# A nanobody against a putative bacteriophage protein

The starting design was a 118-residue nanobody set against a putative bacteriophage protein from the Terrabacteria group, possibly a single domain of it. All structures and changes in binding described here were computed, and none was measured.

Target sequence: MADRPIPTIGRNVHFQTYGTPGGEFPSQTCAAIITHVYPDDEPDKGDMVDLKVIYRNGDSYKTFVNRADEPTPGCWNWPPRV

Starting nanobody: QVQLVQSGGGLVQAGGSLRLSCAASVRGSRIADMGWYRQAPGKQRELVADINYRGSTAYADSGKGRFTISRDNAKNTVYLQMNRLKPEDTAVYYCHADLVSRKAGNAWGQGTQVTVSS

Backbone model:
Amino acid sequence: MADRPIPTIGRNVHFQTYGTPGGEFPSQTCAAIITHVYPDDEPDKGDMVDLKVIYRNGDSYKTFVNRADEPTPGCWNWPPRV
Amino acid sequence: QVQLVQSGGGLVQAGGSLRLSCAASVRGSRIADMGWYRQAPGKQRELVADINYRGSTAYADSGKGRFTISRDNAKNTVYLQMNRLKPEDTAVYYCHADLVSRKAGNAWGQGTQVTVSS
């Protein structure tokens, strides 16, 4: 049985930025904090949240952010364990 | 599924102002977050300002206090008012929008040059 952590408000996660369309500059991982969790009407793959995303030069407040199992531009993911 | 059309760039002297506009057309979905990014030659595209679905705004430090983002949800349009422009603000400015969707969907505008002369 492979359980995934349930997102809750206040959890620290990663958000993946959009890189340039031509690939000149890649997607980057940002720190983020879950600020809202949407009800899940489809298990696991659509865990949708709102985030406070923390950049080196400021913050942003993103809404309706989907989870991905792997780092994926425009999605959040659980940080890898180290 | 979303197209973004920008307007409002150009050449301005330092201390001047410009207003950028970006209109989105969407079929079958709603627009979540919108934002403005900029890219100077040889540099990474960086966030300038964004505004989320609920109207909350955020600004990069470089434009804080000088730039104002706003949106008109009826027109699916985002604006960036840039005041007290500096030569360092010279860049191509891009708007960006995310869709409310189970599949991640997003679009970039075509870019508009902003040039601030001293």

Numbering runs sequentially along each chain and follows no antibody scheme.

The nanobody's CDR1 and CDR2 lay along the target strand S60 to K62 and the loop after it, T63 and F64. CDR3 reached target Y18, F64 and N66, while the framework met target T20, P21, F25, Y55 and N57. Each trial made one or more swaps in the parent sequence, the best design up to that point.

## Trial 1: R102K+N106G

In CDR3, R102 formed a salt bridge with target E42 and a backbone hydrogen bond to target N66, while N106 rested on target Y18. Predicted binding was weaker after the swaps. K102 only grazed N66, G106 had no steady partner, and CDR2 lost some packing. Either swap could have contributed.

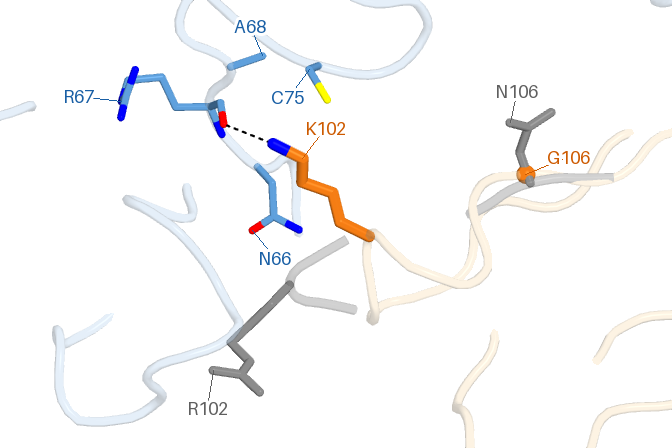
R102K+N106G near target N66, R67, A68 and C75, with the old binder laid onto the new pose, old side chains gray, new ones orange and target residues blue. These views use one predicted model apiece and draw its polar contacts as dashes; a bond that most other predictions lack is treated as absent in the text.

## Trial 2: S56I+A104P+N106G

S56 in CDR2 brushed target Y61, A104 in CDR3 brushed target N66 and C75, and N106 lay against target Y18. The combination was predicted to be harmless but no improvement, and was not kept. I56 packed on Y61, P104 on C75, and the nanobody's Y37 on Y18. This packing may have offset the contact lost at 106.

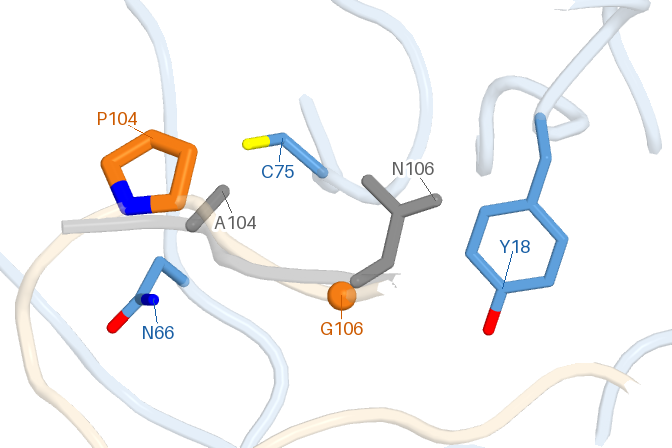
A104P+N106G with target Y18, N66 and C75.

## Trial 3: R54K+T57S+D98E

In CDR2, R54 lightly touched target Y38, D50 and F64, and T57 grazed target Y61. D98 in CDR3 hydrogen-bonded to target Y18. These conservative swaps brought a predicted loss. E98 formed a salt bridge with target K62 but lacked the bond to Y18, and K54 only skimmed target D50. Side-chain length may have mattered even with the charges preserved.

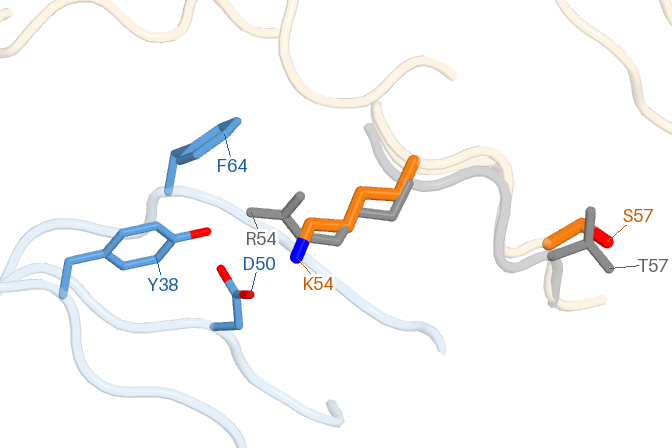
R54K+T57S with target Y38, D50 and F64.

## Trial 4: S56L+V100I

S56 made only glancing contact with target Y61, and V100 in CDR3 sat against target F64. The modelled interaction got stronger, and this variant became the parent sequence. L56 packed on Y61, while I100 kept the contact with F64. Leucine can cover an aromatic ring better than serine, a plausible source of the gain, although the swaps were not separated.

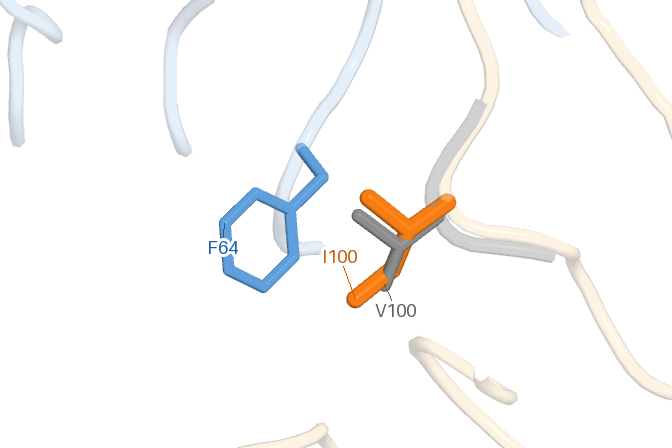
V100I beside target F64.

## Trial 5: D50N

The nanobody's D50, in CDR2, hydrogen-bonded to target S60 and packed against it. This single swap caused a large predicted loss. N50 barely reached S60 and Y61, and contacts gained elsewhere did not compensate. Asparagine is close to aspartate in size, so the result suggested that the charged carboxylate, a better acceptor for the serine hydroxyl, was what counted.

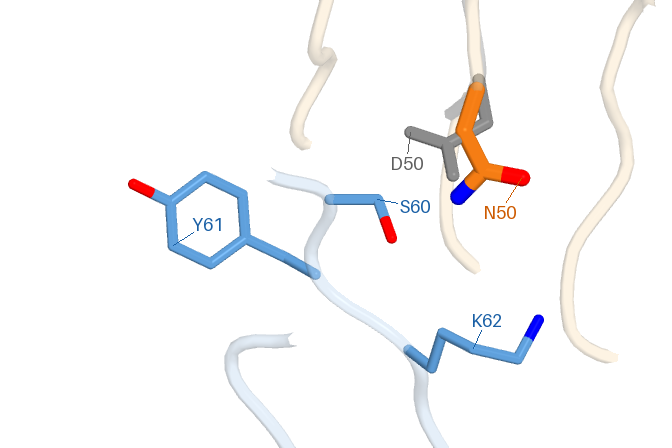
D50N with target S60, Y61 and K62.

## Trial 6: Y53S+A58S+I100L

In CDR2, Y53 lay across target T63 and F64, and A58 touched target Y61. I100 also leaned on F64. The variant was predicted to bind more weakly. S53 hydrogen-bonded to T63 but left F64, S58 packed on target S60, and L100 stayed on F64. A small hydroxyl side chain may have been a poor substitute for the broad tyrosine ring.

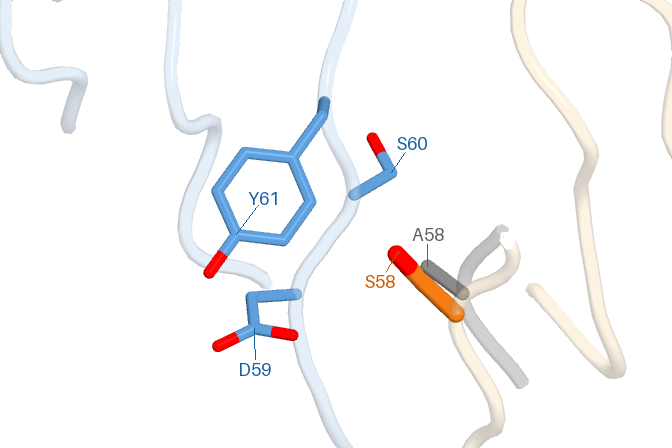
A58S with target D59, S60 and Y61.

## Trial 7: L56G+N106T

L56 covered target Y61, and N106 rested on target Y18. Predicted binding was much weaker, and the variant could not be placed reliably. Glycine removes the packing side chain and loosens the backbone, while threonine adds a branch close to it. Without a dependable structure, neither explanation could be checked.

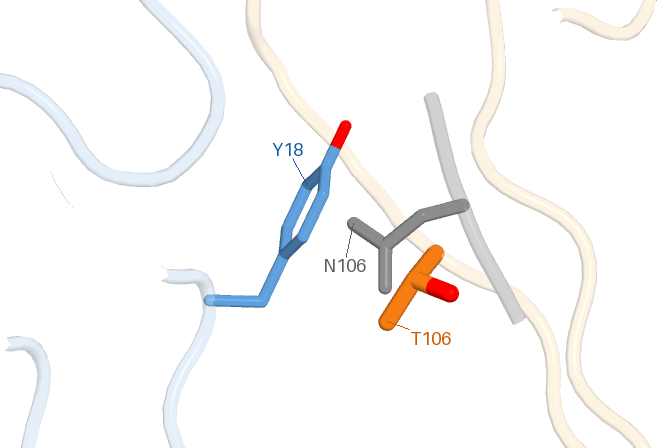
N106T beside target Y18.

## Trial 8: A32R+L56F+N106G

A32 in CDR1 just reached target T63 and F64, while L56 and N106 met target Y61 and Y18, respectively. Together the swaps were predicted to be very harmful. No trustworthy pose emerged. Since N106G had been tolerated in trial 2, crowding by arginine or phenylalanine seemed the likelier cause.

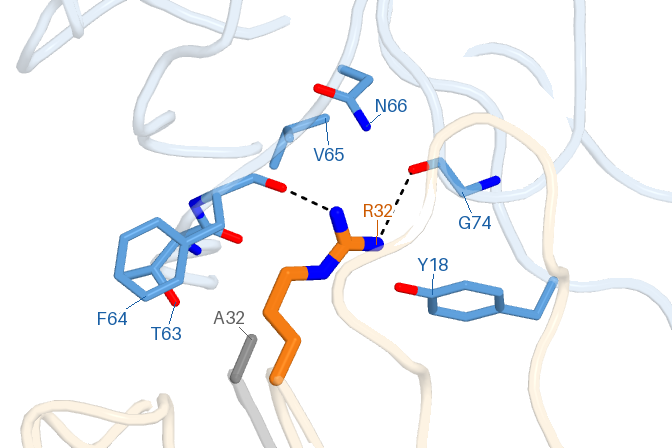
A32R with target Y18, T63, F64, V65, N66 and G74.

## Trial 9: R54S+I100L+A104L

In the current parent sequence, R54 hydrogen-bonded to target Y38 and formed a salt bridge with target D50. I100 packed on target F64, and A104 skimmed target N66, G74 and C75. The result was a predicted loss. L100 held F64 and L104 packed on C75, but S54 had no steady contact. Serine was probably too short to reach arginine's partners.

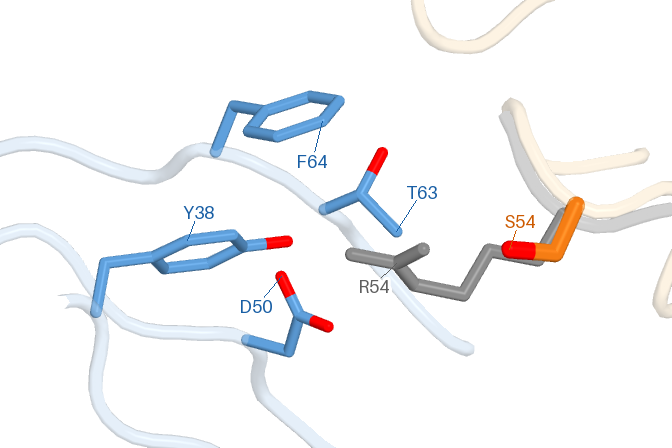
R54S with target Y38, D50, T63 and F64.

## Trial 10: I31V+I100V+R102K

I31 in CDR1 had no steady target contact, I100 lay on target F64, and R102 engaged target E42 and N66. A predicted gain made this the new parent sequence. V31 remained uninvolved and the restored V100 kept F64. K102 hydrogen-bonded to the backbone of target T63 and packed on F64, while framework W108 gained a bond to the backbone of target G19.

R102K had also been part of the predicted loss in trial 1, where lysine made neither contact. Its value seemed to depend on the surrounding sequence.

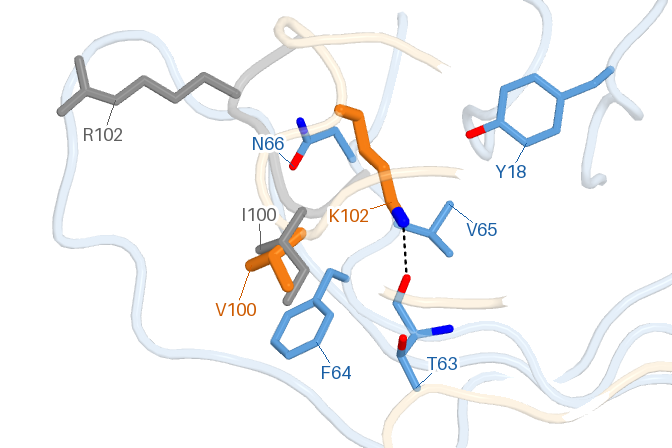
R102K+I100V near target Y18, T63, F64, V65 and N66, with the old binder laid onto the new pose.

## Trial 11: D50T+R54I+V100Y

The nanobody's D50 bonded to target S60, R54 to target Y38 and D50, and V100 packed on target F64. The modelled interaction got far weaker, leaving no credible placement. Losing the carboxylate at 50 might have been enough, given trial 5, but the loss of arginine and the bulk of tyrosine could have added to it.

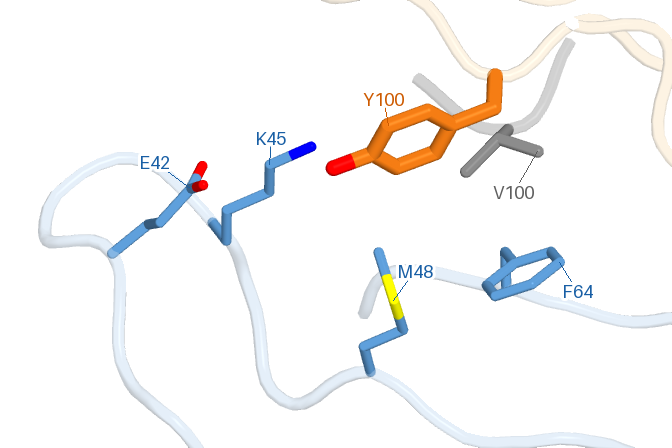
V100Y near target E42, K45, M48 and F64, with the variant laid onto the earlier design's pose.

## Trial 12: R54I+K103L

R54 linked target Y38 and D50, while K103 in CDR3 grazed target D44. The pair was predicted to bind much more weakly. I54 found no steady partner, and L103 only brushed target N66 and C75. Isoleucine cannot reproduce arginine's polar bonds, and removing two positive charges near target acids may also have hurt.

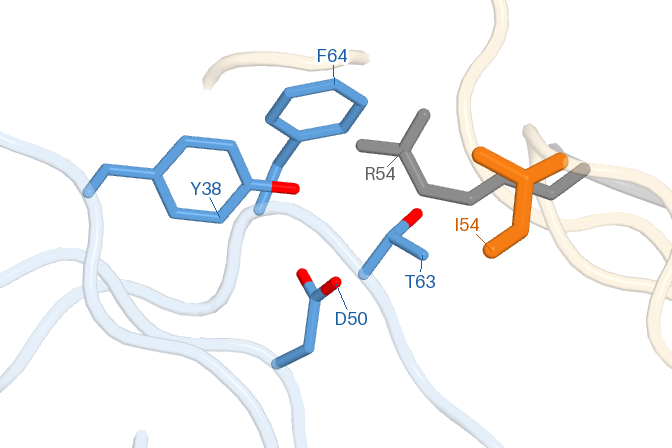
R54I with target Y38, D50, T63 and F64.

## Trial 13: D33V

D33 in CDR1 packed on target K62 and T63 and hydrogen-bonded to both the side chain and backbone of T63. Valine alone produced a large predicted loss. The resulting pose was too uncertain to interpret. Valine's side chain cannot accept hydrogen bonds, so it probably left these polar target groups without a partner.

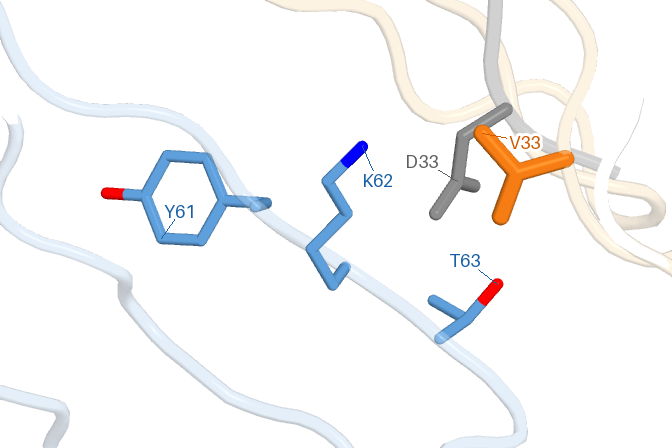
D33V with target Y61, K62 and T63.

## Trial 14: R54Y

R54 still held its hydrogen bond to target Y38 and salt bridge with target D50. The swap was predicted to be helpful and entered the parent sequence. Y54 kept a hydrogen bond to Y38 and added packing on target T63. The salt bridge was thus dispensable here. Tyrosine apparently combined a far-reaching polar tip with a useful packing surface, which lysine, serine and isoleucine had not provided.

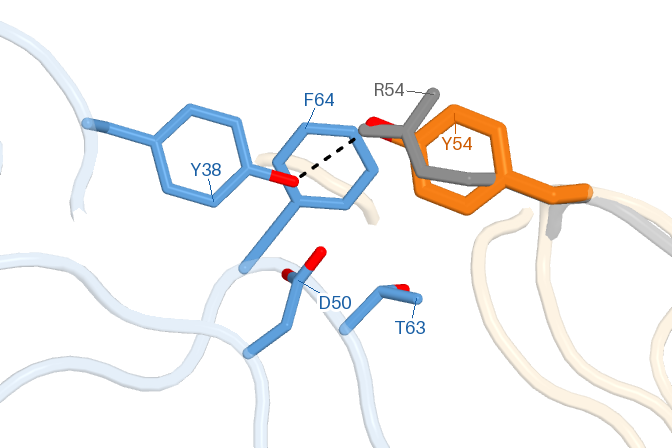
R54Y with target Y38, D50, T63 and F64.

## Trial 15: A58H+N106Y

A58 sat against target Y61, and N106 against target Y18. Enlarging both made predicted binding much weaker. H58 bonded to the backbone of target D59, and Y106 packed on Y18 and target P73. The pose shifted, however, and the nanobody's D50 and Y53 lost packing on target S60 and T63, respectively. The added bulk may have levered CDR2 out of its fit.

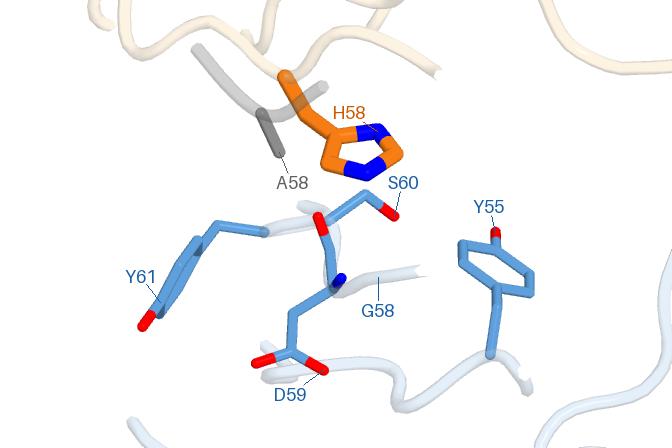
A58H with target Y55, G58, D59, S60 and Y61.

## Trial 16: D50S+Y53V+L56M

These CDR2 swaps replaced the nanobody's D50 on target S60, Y53 on target T63 and F64, and L56 on target Y61. A large predicted loss followed. V53 and M56 kept their packing partners, but S50 scarcely touched S60, and the nanobody's Y54 lost its bond to target Y38. The missing carboxylate was again the leading suspect.

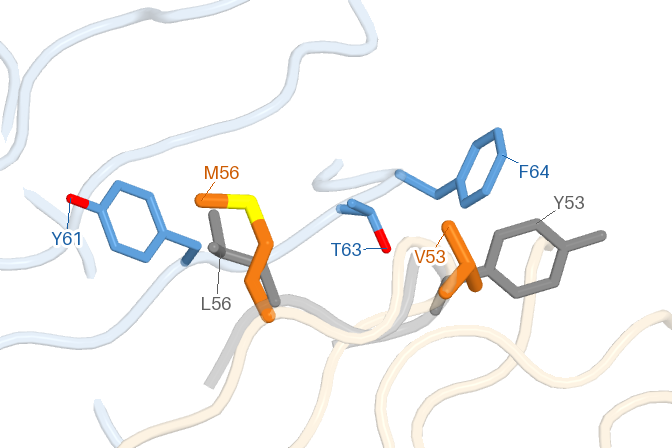
Y53V+L56M with target Y61, T63 and F64.

## Trial 17: D98W

D98 hydrogen-bonded to target Y18, packed on it, and by now formed a salt bridge with target K62. With tryptophan, the modelled interaction got much weaker. W98 packed on target Y18, V65 and G74 but made neither polar bond, and the nanobody's D61 and K102 lost their bonds to the target backbone. Extra hydrophobic contact apparently could not replace a small, well-placed acid.

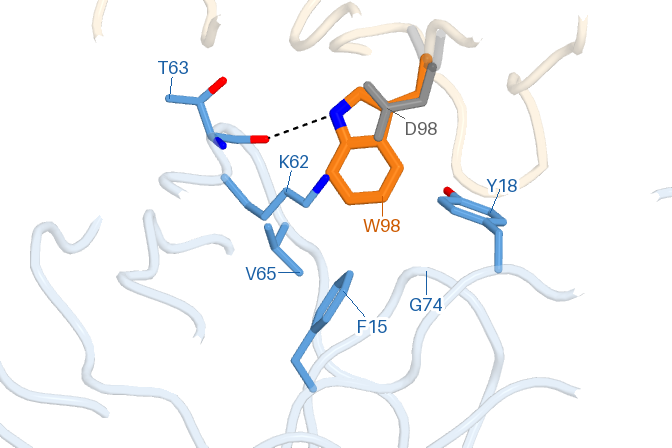
D98W with target F15, Y18, K62, T63, V65 and G74.

## Trial 18: Y54E+L56K

Y54 engaged target Y38 and T63, and L56 lay on target Y61. Introducing the two charges was predicted to be very harmful. K56 still packed on Y61, but E54 lost tyrosine's contacts and sat close to target D50. Repulsion between these acids was a likely contributor.

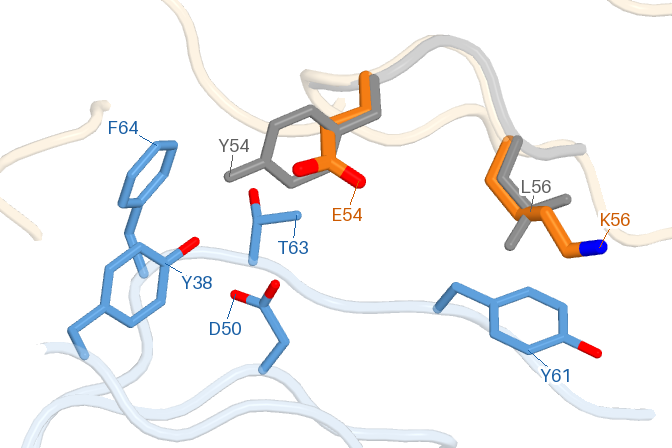
Y54E+L56K with target Y38, D50, Y61, T63 and F64.

## The final design

The best design was the one from trial 14, carrying I31V, R54Y, S56L and R102K relative to the start. It was predicted to bind far more tightly than the starting nanobody, and its interface was modelled with confidence.

Final nanobody: QVQLVQSGGGLVQAGGSLRLSCAASVRGSRVADMGWYRQAPGKQRELVADINYYGLTAYADSGKGRFTISRDNAKNTVYLQMNRLKPEDTAVYYCHADLVSKKAGNAWGQGTQVTVSS

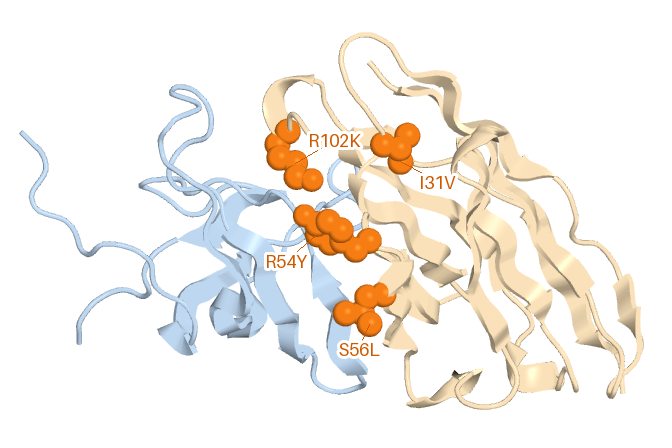
The final complex, with the target pale blue, the nanobody pale orange and side chains that differ from the start as orange spheres.

## What this target wants from a binder

The predictions favored aspartates at three nanobody positions: D33 against target K62 and T63, D50 against target S60, and D98 against target Y18 and K62. A single swap at each caused a large predicted loss, even the closely matched D50N.

Around these anchors, they favored packing on the target's aromatic rings. The nanobody's L56 and small A58 met target Y61, while Y53, V100 and K102 gathered on target F64, though these preferences came from combined swaps. Position 54 had more direct support for tyrosine, which bonded to target Y38 and packed on target T63. Framework L47, D61 and W108 also contributed contacts but were never varied.

The predictions argued against removing the anchoring acids, placing an acid or a short side chain at 54, or giving up leucine at 56. More tentatively, they disfavored bulky additions at 32, 58, 100 and 106. New contacts generally did not make up for losing the hydrogen bonds along target S60 to T63 and at Y18.